The target was the Core-binding (CB) domain-containing protein from Arthrobacter sp. U41.

Target sequence: MGQTKSVRAGTYIDPKSAAGMTVAALYELWIDRIKSVGASGRRAATPKTIQGYEWLYARLIKPYWQDYPLSTVTYAGVARWTQNMKGVAGSTASSDTRARASKQLSRMLDHAVGLKVLGVNPAKDSAGGT

Starting binder: MKRKKPTPEQIKKLRPHLLFDDFEYEIFAGDPDPPFDTTTPAGRRLRRLLKEGASLDEIIAEL

Backbone model:
């Protein structure tokens, strides 16, 4: 039974729900923002841009991260995932693809910092700044 | 699991119809749902053909 609050509560995120928020829940908030007002808050992203984010999430981010609480995302975990990321057929994803997926995860985590549900972006920690 | 690598010429013809301009074919050749731009009729057609087993040459011929 769902014991945490739904992330459907618009802009309000109660502090207890923030502590337990998963990457999947963050993604839903982030992609909704991208669709409505864009990354900058000025303008919705284009349909092509949205499809790109949805593809990268569904194929590369979600399978690994969806159930991780944000508090468990570490620089080392992101680095390991980036190095081992594989395509559907089991080939290692290209360096460009890995960079795109890692950048998207980092942008989602930046949004979590902006929402005050995360204190720092672990993908950008000084140890993670490679 | 091995896929034929597309030629630079084939990539150039596909690139306008992909979600990412610099996506390498090795990833999407093994993906049953490759990252085509489905906001256009051309992108939707190409995605469907690849999912149905069309070769790269057959897909490019539909452009």
């Amino acid at each position: 039974m769902g014991q945490t609050k739904s992330v459907r509560a618009g802009t309000y995120i109660d502090p207890k729900s923030a502590a337990g928020m998963t990457v999947a829940a963050l993604y839903e908030l982030w992609i909704d923002r991208i669709k409505s007002v864009g990354a900058s808050g000025r303008r919705a992203a284009t349909p092509k841009t949205i499809q790109g984010y949805e593809w990268l999430y569904a194929r590369l981010i979600k399978p690994y991260w969806q159930d991780y609480p944000l508090s468990t995302v570490t620089y080392a975990g992101v680095a390991r995932w980036t190095q081992n990321m594989k395509g559907v057929a089991g080939s290692t994803a290209s360096s460009d693809t890995r960079a795109r997926a890692s950048k998207q995860l980092s942008r989602m985590l930046d949004h979590a910092v902006g929402l005050k549900v995360l204190g720092v972006n672990p993908a950008k920690d000084s140890a993670g700044g490679t | 699991m091995k896929r034929k690598k597309p030629t630079p010429e084939q990539i150039k013809k596909l690139r306008p119809h992909l979600l990412f301009d610099d996506f390498e074919y090795e990833i999407f050749a093994g993906d049953p749902d490759p990252p085509f731009d489905t906001t256009t009729p051309a992108g939707r057609r190409l995605r469907r053909l690849l999912k149905e087993g069309a070769s790269l040459d057959e897909i490019i011929a539909e452009l």

All structures and binding effects were predicted by computation, not measured.

## Design 1

Binder glutamate 24, a loop residue with no steady target contact, was changed to threonine. Predicted affinity was essentially unchanged, and the starting binder remained the template. Thr24 rested against target Ser94, apparently adding little.

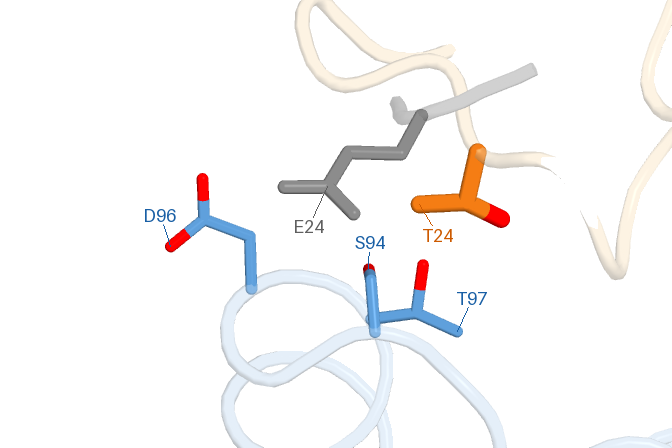
Glutamate 24 (gray) to threonine (orange), with target Ser94, Asp96 and Thr97 (blue). These views use one predicted model apiece and draw its polar contacts as dashes; some don't hold up in repeat predictions, and the text doesn't count them.

## Design 2

The binder substitutions were phenylalanine 23 to serine, glutamate 26 to aspartate and proline 35 to alanine. Loop residues Phe23 and Pro35 had touched target Trp55, with Phe23 also reaching Thr97; Glu26, in helix 2, had no steady partner. Predicted affinity was lower. No reliable pose emerged, possibly because two rings covering Trp55 were gone.

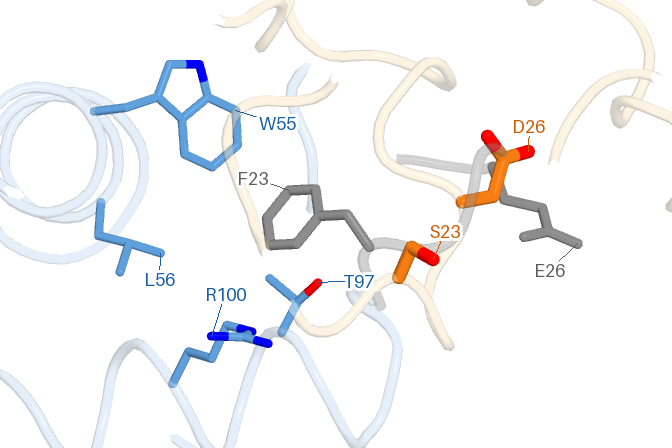
Glutamate 26 to aspartate and phenylalanine 23 to serine, overlaid on the template pose with target Trp55 and Thr97.

## Design 3

Two binder loop residues changed: phenylalanine 23 to tyrosine, beside target Trp55 and Thr97, and proline 32 to tyrosine, where it had grazed target Arg59. The pair lowered predicted affinity. Placement was uncertain; either the added hydroxyl at 23 or the lost proline rigidity could have contributed.

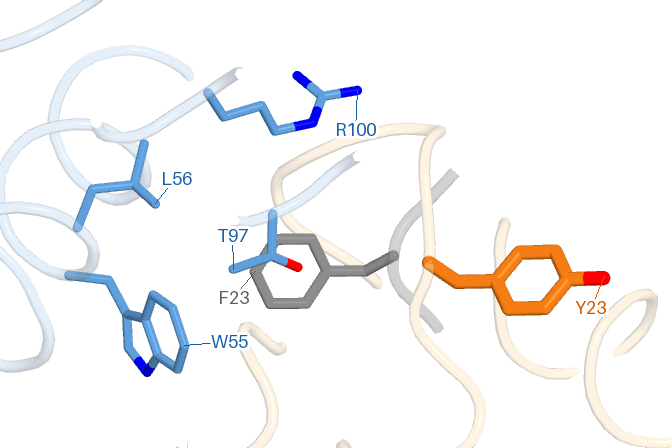
Phenylalanine 23 to tyrosine, overlaid on the template pose with target Trp55 and Thr97.

## Design 4

This binder changed leucine 18 to asparagine, phenylalanine 20 to leucine and aspartate 22 to asparagine, all in one loop. Leu18 had brushed target Lys48, Phe20 had nestled against target Gly52, Trp55, Leu56 and Arg100, and Asp22 had paired with that arginine. Predicted affinity came out lower. Losing both an aromatic ring and a salt bridge may explain why no clear pose formed.

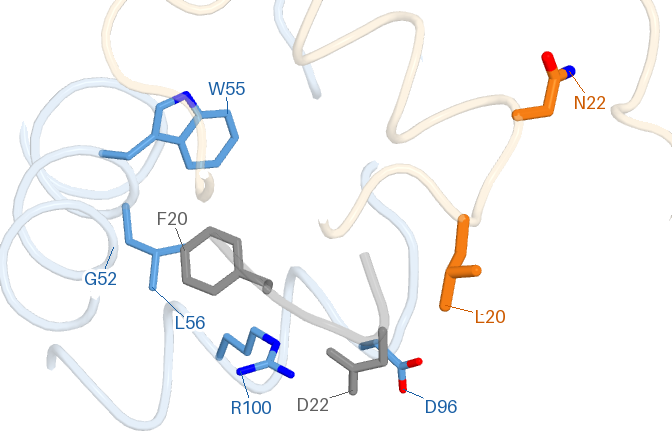
Phenylalanine 20 to leucine and aspartate 22 to asparagine, overlaid on the template pose with target Trp55 and Arg100.

## Design 5

The binder's loops received leucine 19 to aspartate, glutamate 24 to asparagine and threonine 38 to aspartate. Leu19 had leaned on target Gln51 and Thr38 had hydrogen-bonded to it; Glu24 had no lasting contact. Predicted affinity was lower, with no dependable pose. Two carboxylates around the neutral Gln51 may have been costly to bury.

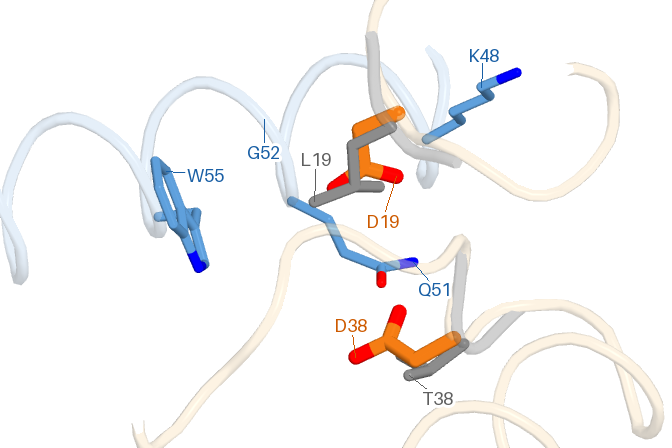
Leucine 19 and threonine 38 to aspartate, overlaid on the template pose with target Lys48 and Gln51.

## Design 6

Binder glutamate 24 to glutamine was combined with phenylalanine 36 to alanine. Of these loop residues, only Phe36 had touched the target, lightly, at Gln51. Predicted affinity was higher, and this became the template.

The pose shifted: Gln24 met target Ser94, while Ala36 still grazed Gln51. Binder Ile27 and Phe28 reached target Val88, and Phe28 also met Trp55. This extra nonpolar packing probably helped, though neither substitution was tested alone.

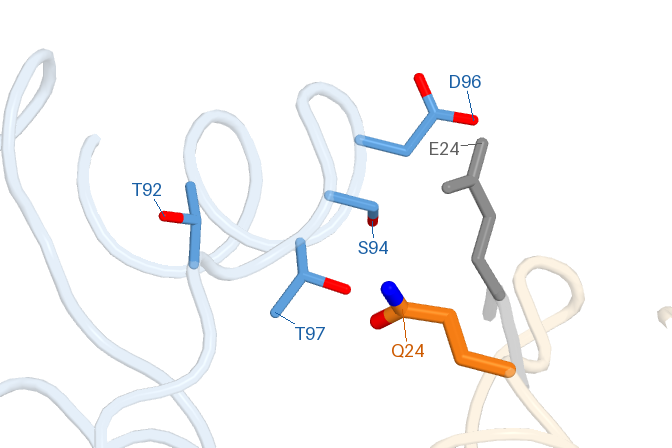
Glutamate 24 to glutamine, with target Thr92, Ser94, Asp96 and Thr97.

## Design 7

The binder changes were arginine 15 to leucine in helix 1, with leucine 19 to asparagine and aspartate 22 to leucine in the following loop. Arg15 had skimmed target Lys48, Leu19 had covered target Gln51, Gly52 and Trp55, and Asp22 had hydrogen-bonded to target Ser94 and Thr97. Predicted affinity was far lower. The pose was unresolved, plausibly because polarity was reversed at two contact points.

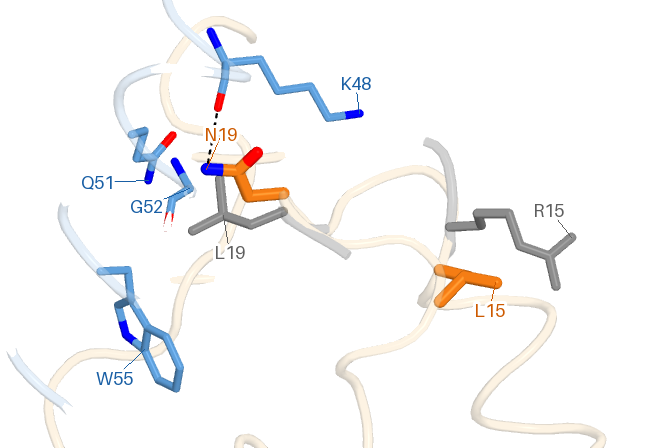
Leucine 19 to asparagine and arginine 15 to leucine, with target Lys48, Gln51 and Trp55.

## Design 8

Binder phenylalanine 28 went to tyrosine, proline 35 to aspartate and threonine 39 to serine. From helix 2, Phe28 had contacted target Trp55 and Val88; loop residues Pro35 and Thr39 had met target Trp55 and Pro47, respectively. Much lower predicted affinity followed, without a reliable pose. Trp55 may have been poorly served by more polar neighbors.

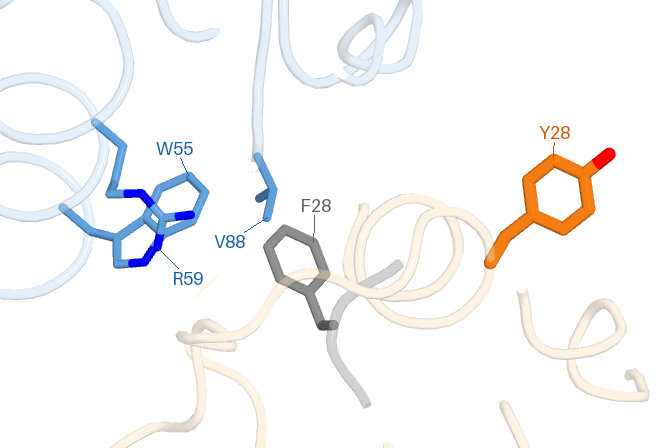
Phenylalanine 28 to tyrosine, overlaid on the template pose with target Trp55, Arg59 and Val88.

## Design 9

The lone substitution was binder aspartate 21 to proline, at a loop position just touching target Arg100. It gave higher predicted affinity and was carried forward. Pro21 packed against Arg100, although binder Ile27, Phe28 and Asp31 lost target Val88. Proline restricts the backbone, so it may have steadied the loop beside binder Phe20 while adding nonpolar contact.

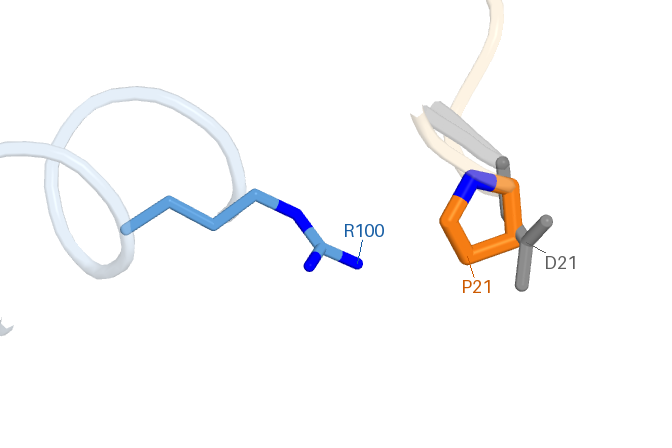
Aspartate 21 to proline, with target Arg100.

## Design 10

This binder combined leucine 19 to tryptophan, phenylalanine 20 to lysine and phenylalanine 28 to arginine. All three original residues had packed around target Trp55. Predicted affinity was far lower. No pose could be trusted; the new positive charges probably suited neither that hydrophobic patch nor target Arg59 and Arg100 nearby.

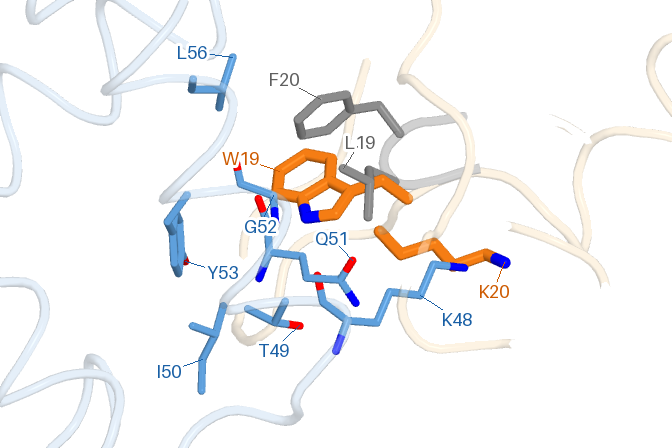
Leucine 19 to tryptophan and phenylalanine 20 to lysine, overlaid on the template pose with target Gln51, Gly52 and Leu56.

## Design 11

Binder proline 16 was changed to tyrosine, phenylalanine 20 to tyrosine and proline 34 to valine. Pro16, in helix 1, had made a backbone hydrogen bond to target Lys48; Phe20 had pressed against target Trp55, which loop residue Pro34 only brushed. The result was much lower predicted affinity and an uncertain pose. Removing two prolines may have loosened the backbone, or the hydroxyl at 20 may have fitted poorly.

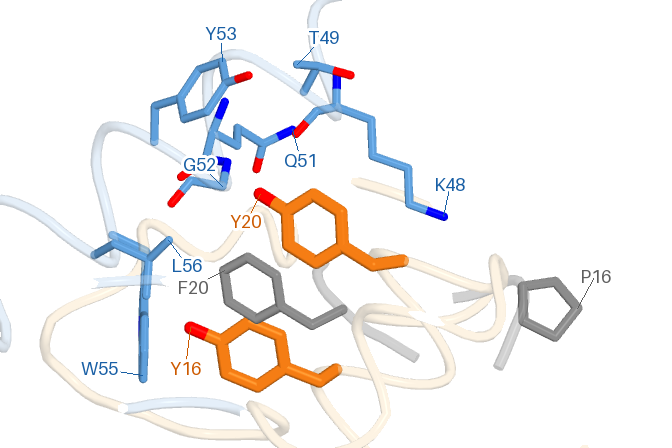
Phenylalanine 20 and proline 16 to tyrosine, overlaid on the template pose with target Lys48, Trp55 and Leu56.

## Design 12

Three consecutive binder loop residues changed: phenylalanine 20 to valine, proline 21 to serine and aspartate 22 to glutamate. Each had counted target Arg100 among its partners. Predicted affinity was far lower.

Val20 retained only target Trp55, while Ser21 and Glu22 hydrogen-bonded to target Asp96 and Ser94, respectively, and binder Gln24 lost Ser94. The new bonds apparently could not replace the broad aromatic packing and the hold on Arg100.

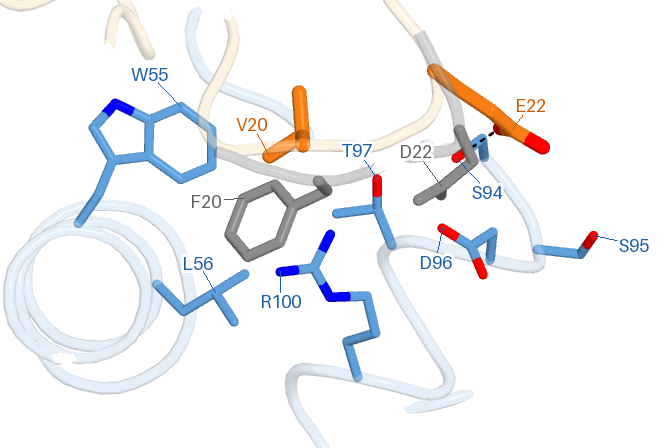
Aspartate 22 to glutamate and phenylalanine 20 to valine, with target Trp55, Ser94, Asp96 and Arg100.

## Design 13

The binder took leucine 18 to phenylalanine, glutamine 24 to aspartate and, in helix 2, glycine 30 to arginine. Leu18 had made a backbone hydrogen bond to target Lys48, Gln24 had bonded to target Ser94, and Gly30 had no steady contact. Higher predicted affinity made this the template.

Asp24 hydrogen-bonded to target Ser94, including its backbone, and to Thr97. Arg30 bonded to target Ser91, while Phe18 only grazed Lys48. Binder Ile27 gained target Ser91 and Ala93, though some contacts elsewhere lapsed. The short carboxylate seemed well matched to the target's hydroxyls, but its contribution was not isolated.

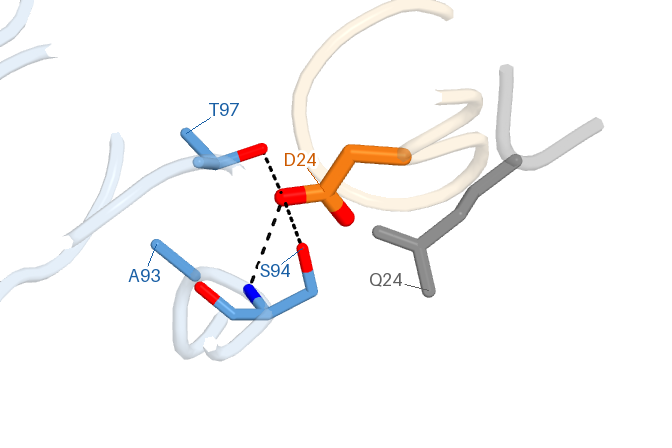
Glutamine 24 to aspartate, with target Ala93, Ser94 and Thr97.

## Design 14

Binder proline 21, which had lain against target Arg100, was changed to glutamate. Predicted affinity was lower. Despite its opposite charge, Glu21 hardly reached Arg100, and some binder contacts with target Ser91 and Thr97 disappeared. With aspartate also inferior here, proline's shape seemed more useful than a negative charge.

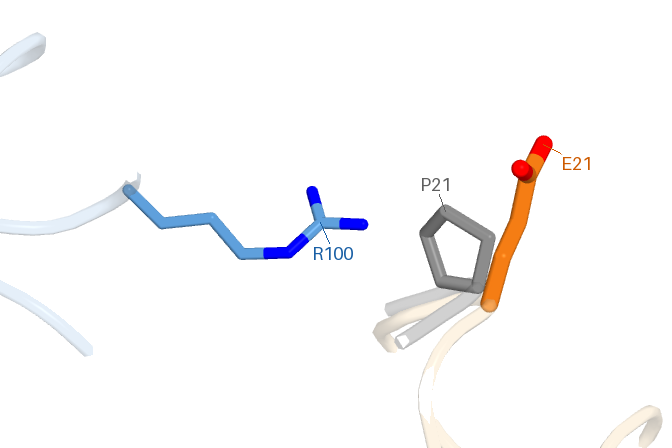
Proline 21 to glutamate, with target Arg100.

## Design 15

The binder loop substitutions were phenylalanine 20 to glutamine, alanine 36 to methionine and aspartate 37 to valine. Phe20 had occupied the target's Trp55 patch, Ala36 had skimmed target Gln51, and Asp37 had formed a salt bridge with target Lys48. Together they gave far lower predicted affinity. The binder had no clear placement, plausibly from losing both aromatic packing and a charge pair.

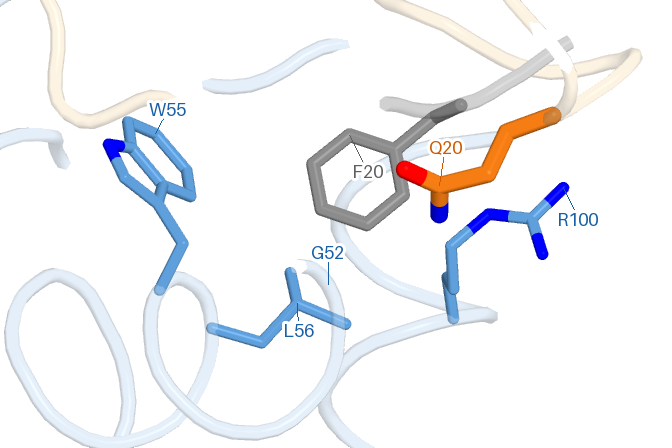
Phenylalanine 20 to glutamine, overlaid on the template pose with target Gly52, Trp55, Leu56 and Arg100.

## Design 16

Binder phenylalanine 20 went to glutamate, arginine 30 to leucine and threonine 38 to histidine. Phe20 had covered target Trp55 and Leu56, while Arg30 and Thr38 had hydrogen-bonded to target Ser91 and Gln51, respectively. Predicted affinity was much lower and the pose indeterminate. A charge on the hydrophobic patch was one likely cause.

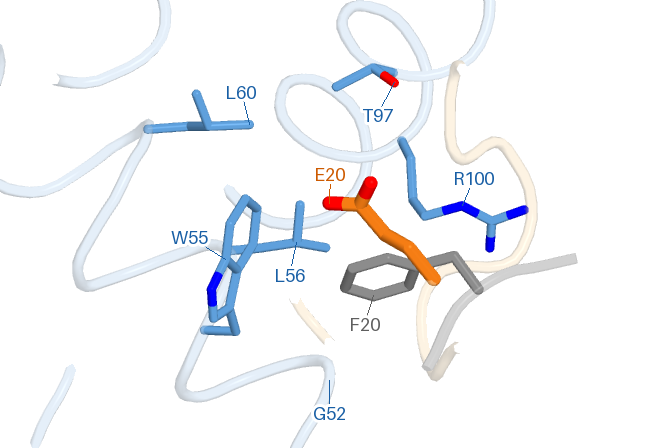
Phenylalanine 20 to glutamate, overlaid on the template pose with target Trp55, Leu56 and Arg100.

## Design 17

In the binder's loops, aspartate 24 changed to serine, aspartate 31 to glycine and proline 35 to lysine. Asp24 had bonded to target Ser94 and Thr97, Asp31 had paired with target Arg59, and both Asp31 and Pro35 had touched target Trp55. This design had far lower predicted affinity and no settled pose. Removing acids and adding lysine near Arg59 may have spoiled the charge match.

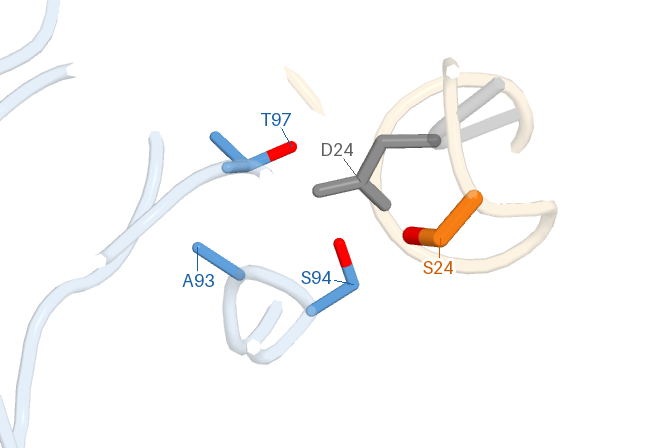
Aspartate 24 to serine, overlaid on the template pose with target Ala93, Ser94 and Thr97.

## Design 18

Binder helix 2 received isoleucine 27 to valine and alanine 29 to methionine, alongside aspartate 33 to glutamine in the next loop. Ile27 had touched target Trp55, Ser91 and Ala93, Ala29 had no steady partner, and Asp33 had made a backbone hydrogen bond to Trp55. Predicted affinity was higher, and all three were kept.

Val27 sat against target Gly87 and Ala93, while Gln33 retained the backbone bond and added packing against target Arg59. Binder Glu26 gained a backbone hydrogen bond to target Ser91, and binder Thr39 met target Pro47. The benefit may have been shared; contacts suggested no role for Met29.

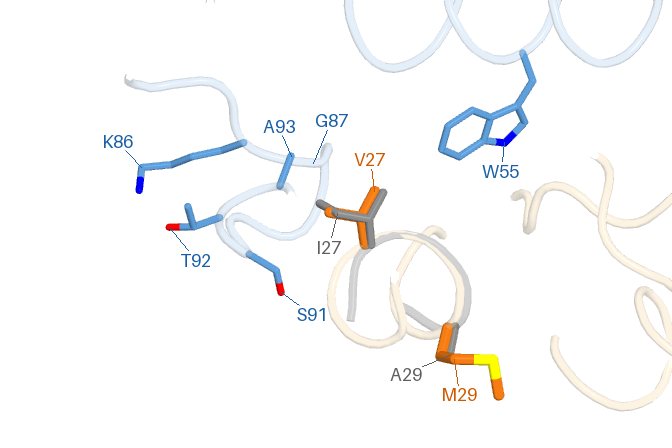
Isoleucine 27 to valine and alanine 29 to methionine, with target Trp55, Gly87, Ser91 and Ala93.

## Design 19

The binder substitutions were aspartate 22 to isoleucine, arginine 30 to threonine and proline 35 to aspartate. Asp22 had paired with target Arg100, Arg30 had grazed target Ala89 and Ser91, and Pro35 had rested on target Trp55. Predicted affinity was far lower. No reliable pose remained, perhaps reflecting the lost salt bridge and proline packing.

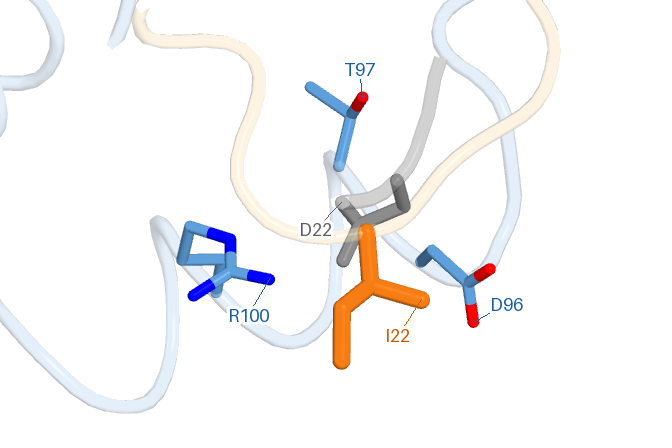
Aspartate 22 to isoleucine, overlaid on the template pose with target Asp96, Thr97 and Arg100.

## What the predictions favored

Design 18 was the best overall, with a confidently modelled interface and far higher predicted affinity than the start. It carried Phe18, Pro21, Asp24, Val27, Met29, Arg30, Gln33 and Ala36.

Final binder: MKRKKPTPEQIKKLRPHFLFPDFDYEVFMRDPQPPADTTTPAGRRLRRLLKEGASLDEIIAEL

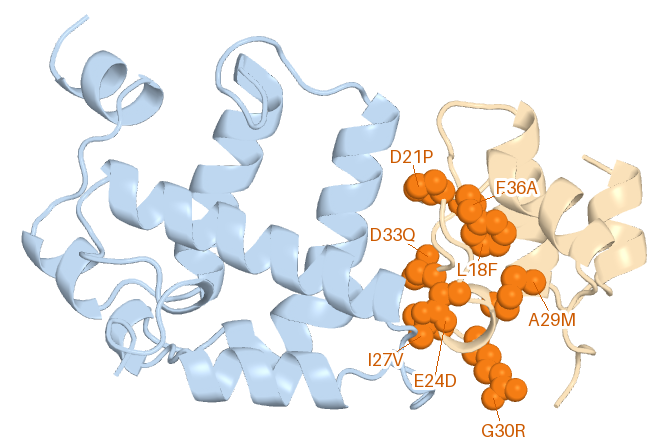
The final complex, with the target pale blue, the binder pale orange and the side chains changed from the start as orange spheres.

The predictions favored nonpolar cover around target Trp55, supplied by binder Phe20, Phe28 and Pro35, with Leu19 against target Gln51 and Gly52. Around this core, binder aspartates 22, 31 and 37 paired with target Arg100, Arg59 and Lys48, respectively. Short polar side chains added hydrogen bonds, from binder Asp24 to target Ser94 and Thr97, and from binder Thr38 to target Gln51. Compact binder Val27 fitted against target Gly87 and Ala93, and binder Gln33 against target Arg59.

Rigid proline at binder position 21 had the most direct support, outperforming both acidic residues in single substitutions. The changes to avoid were replacing binder Phe20 or Pro35, making the core polar and removing the salt bridges. These consistently accompanied lower predicted affinity, although always in combination with other substitutions.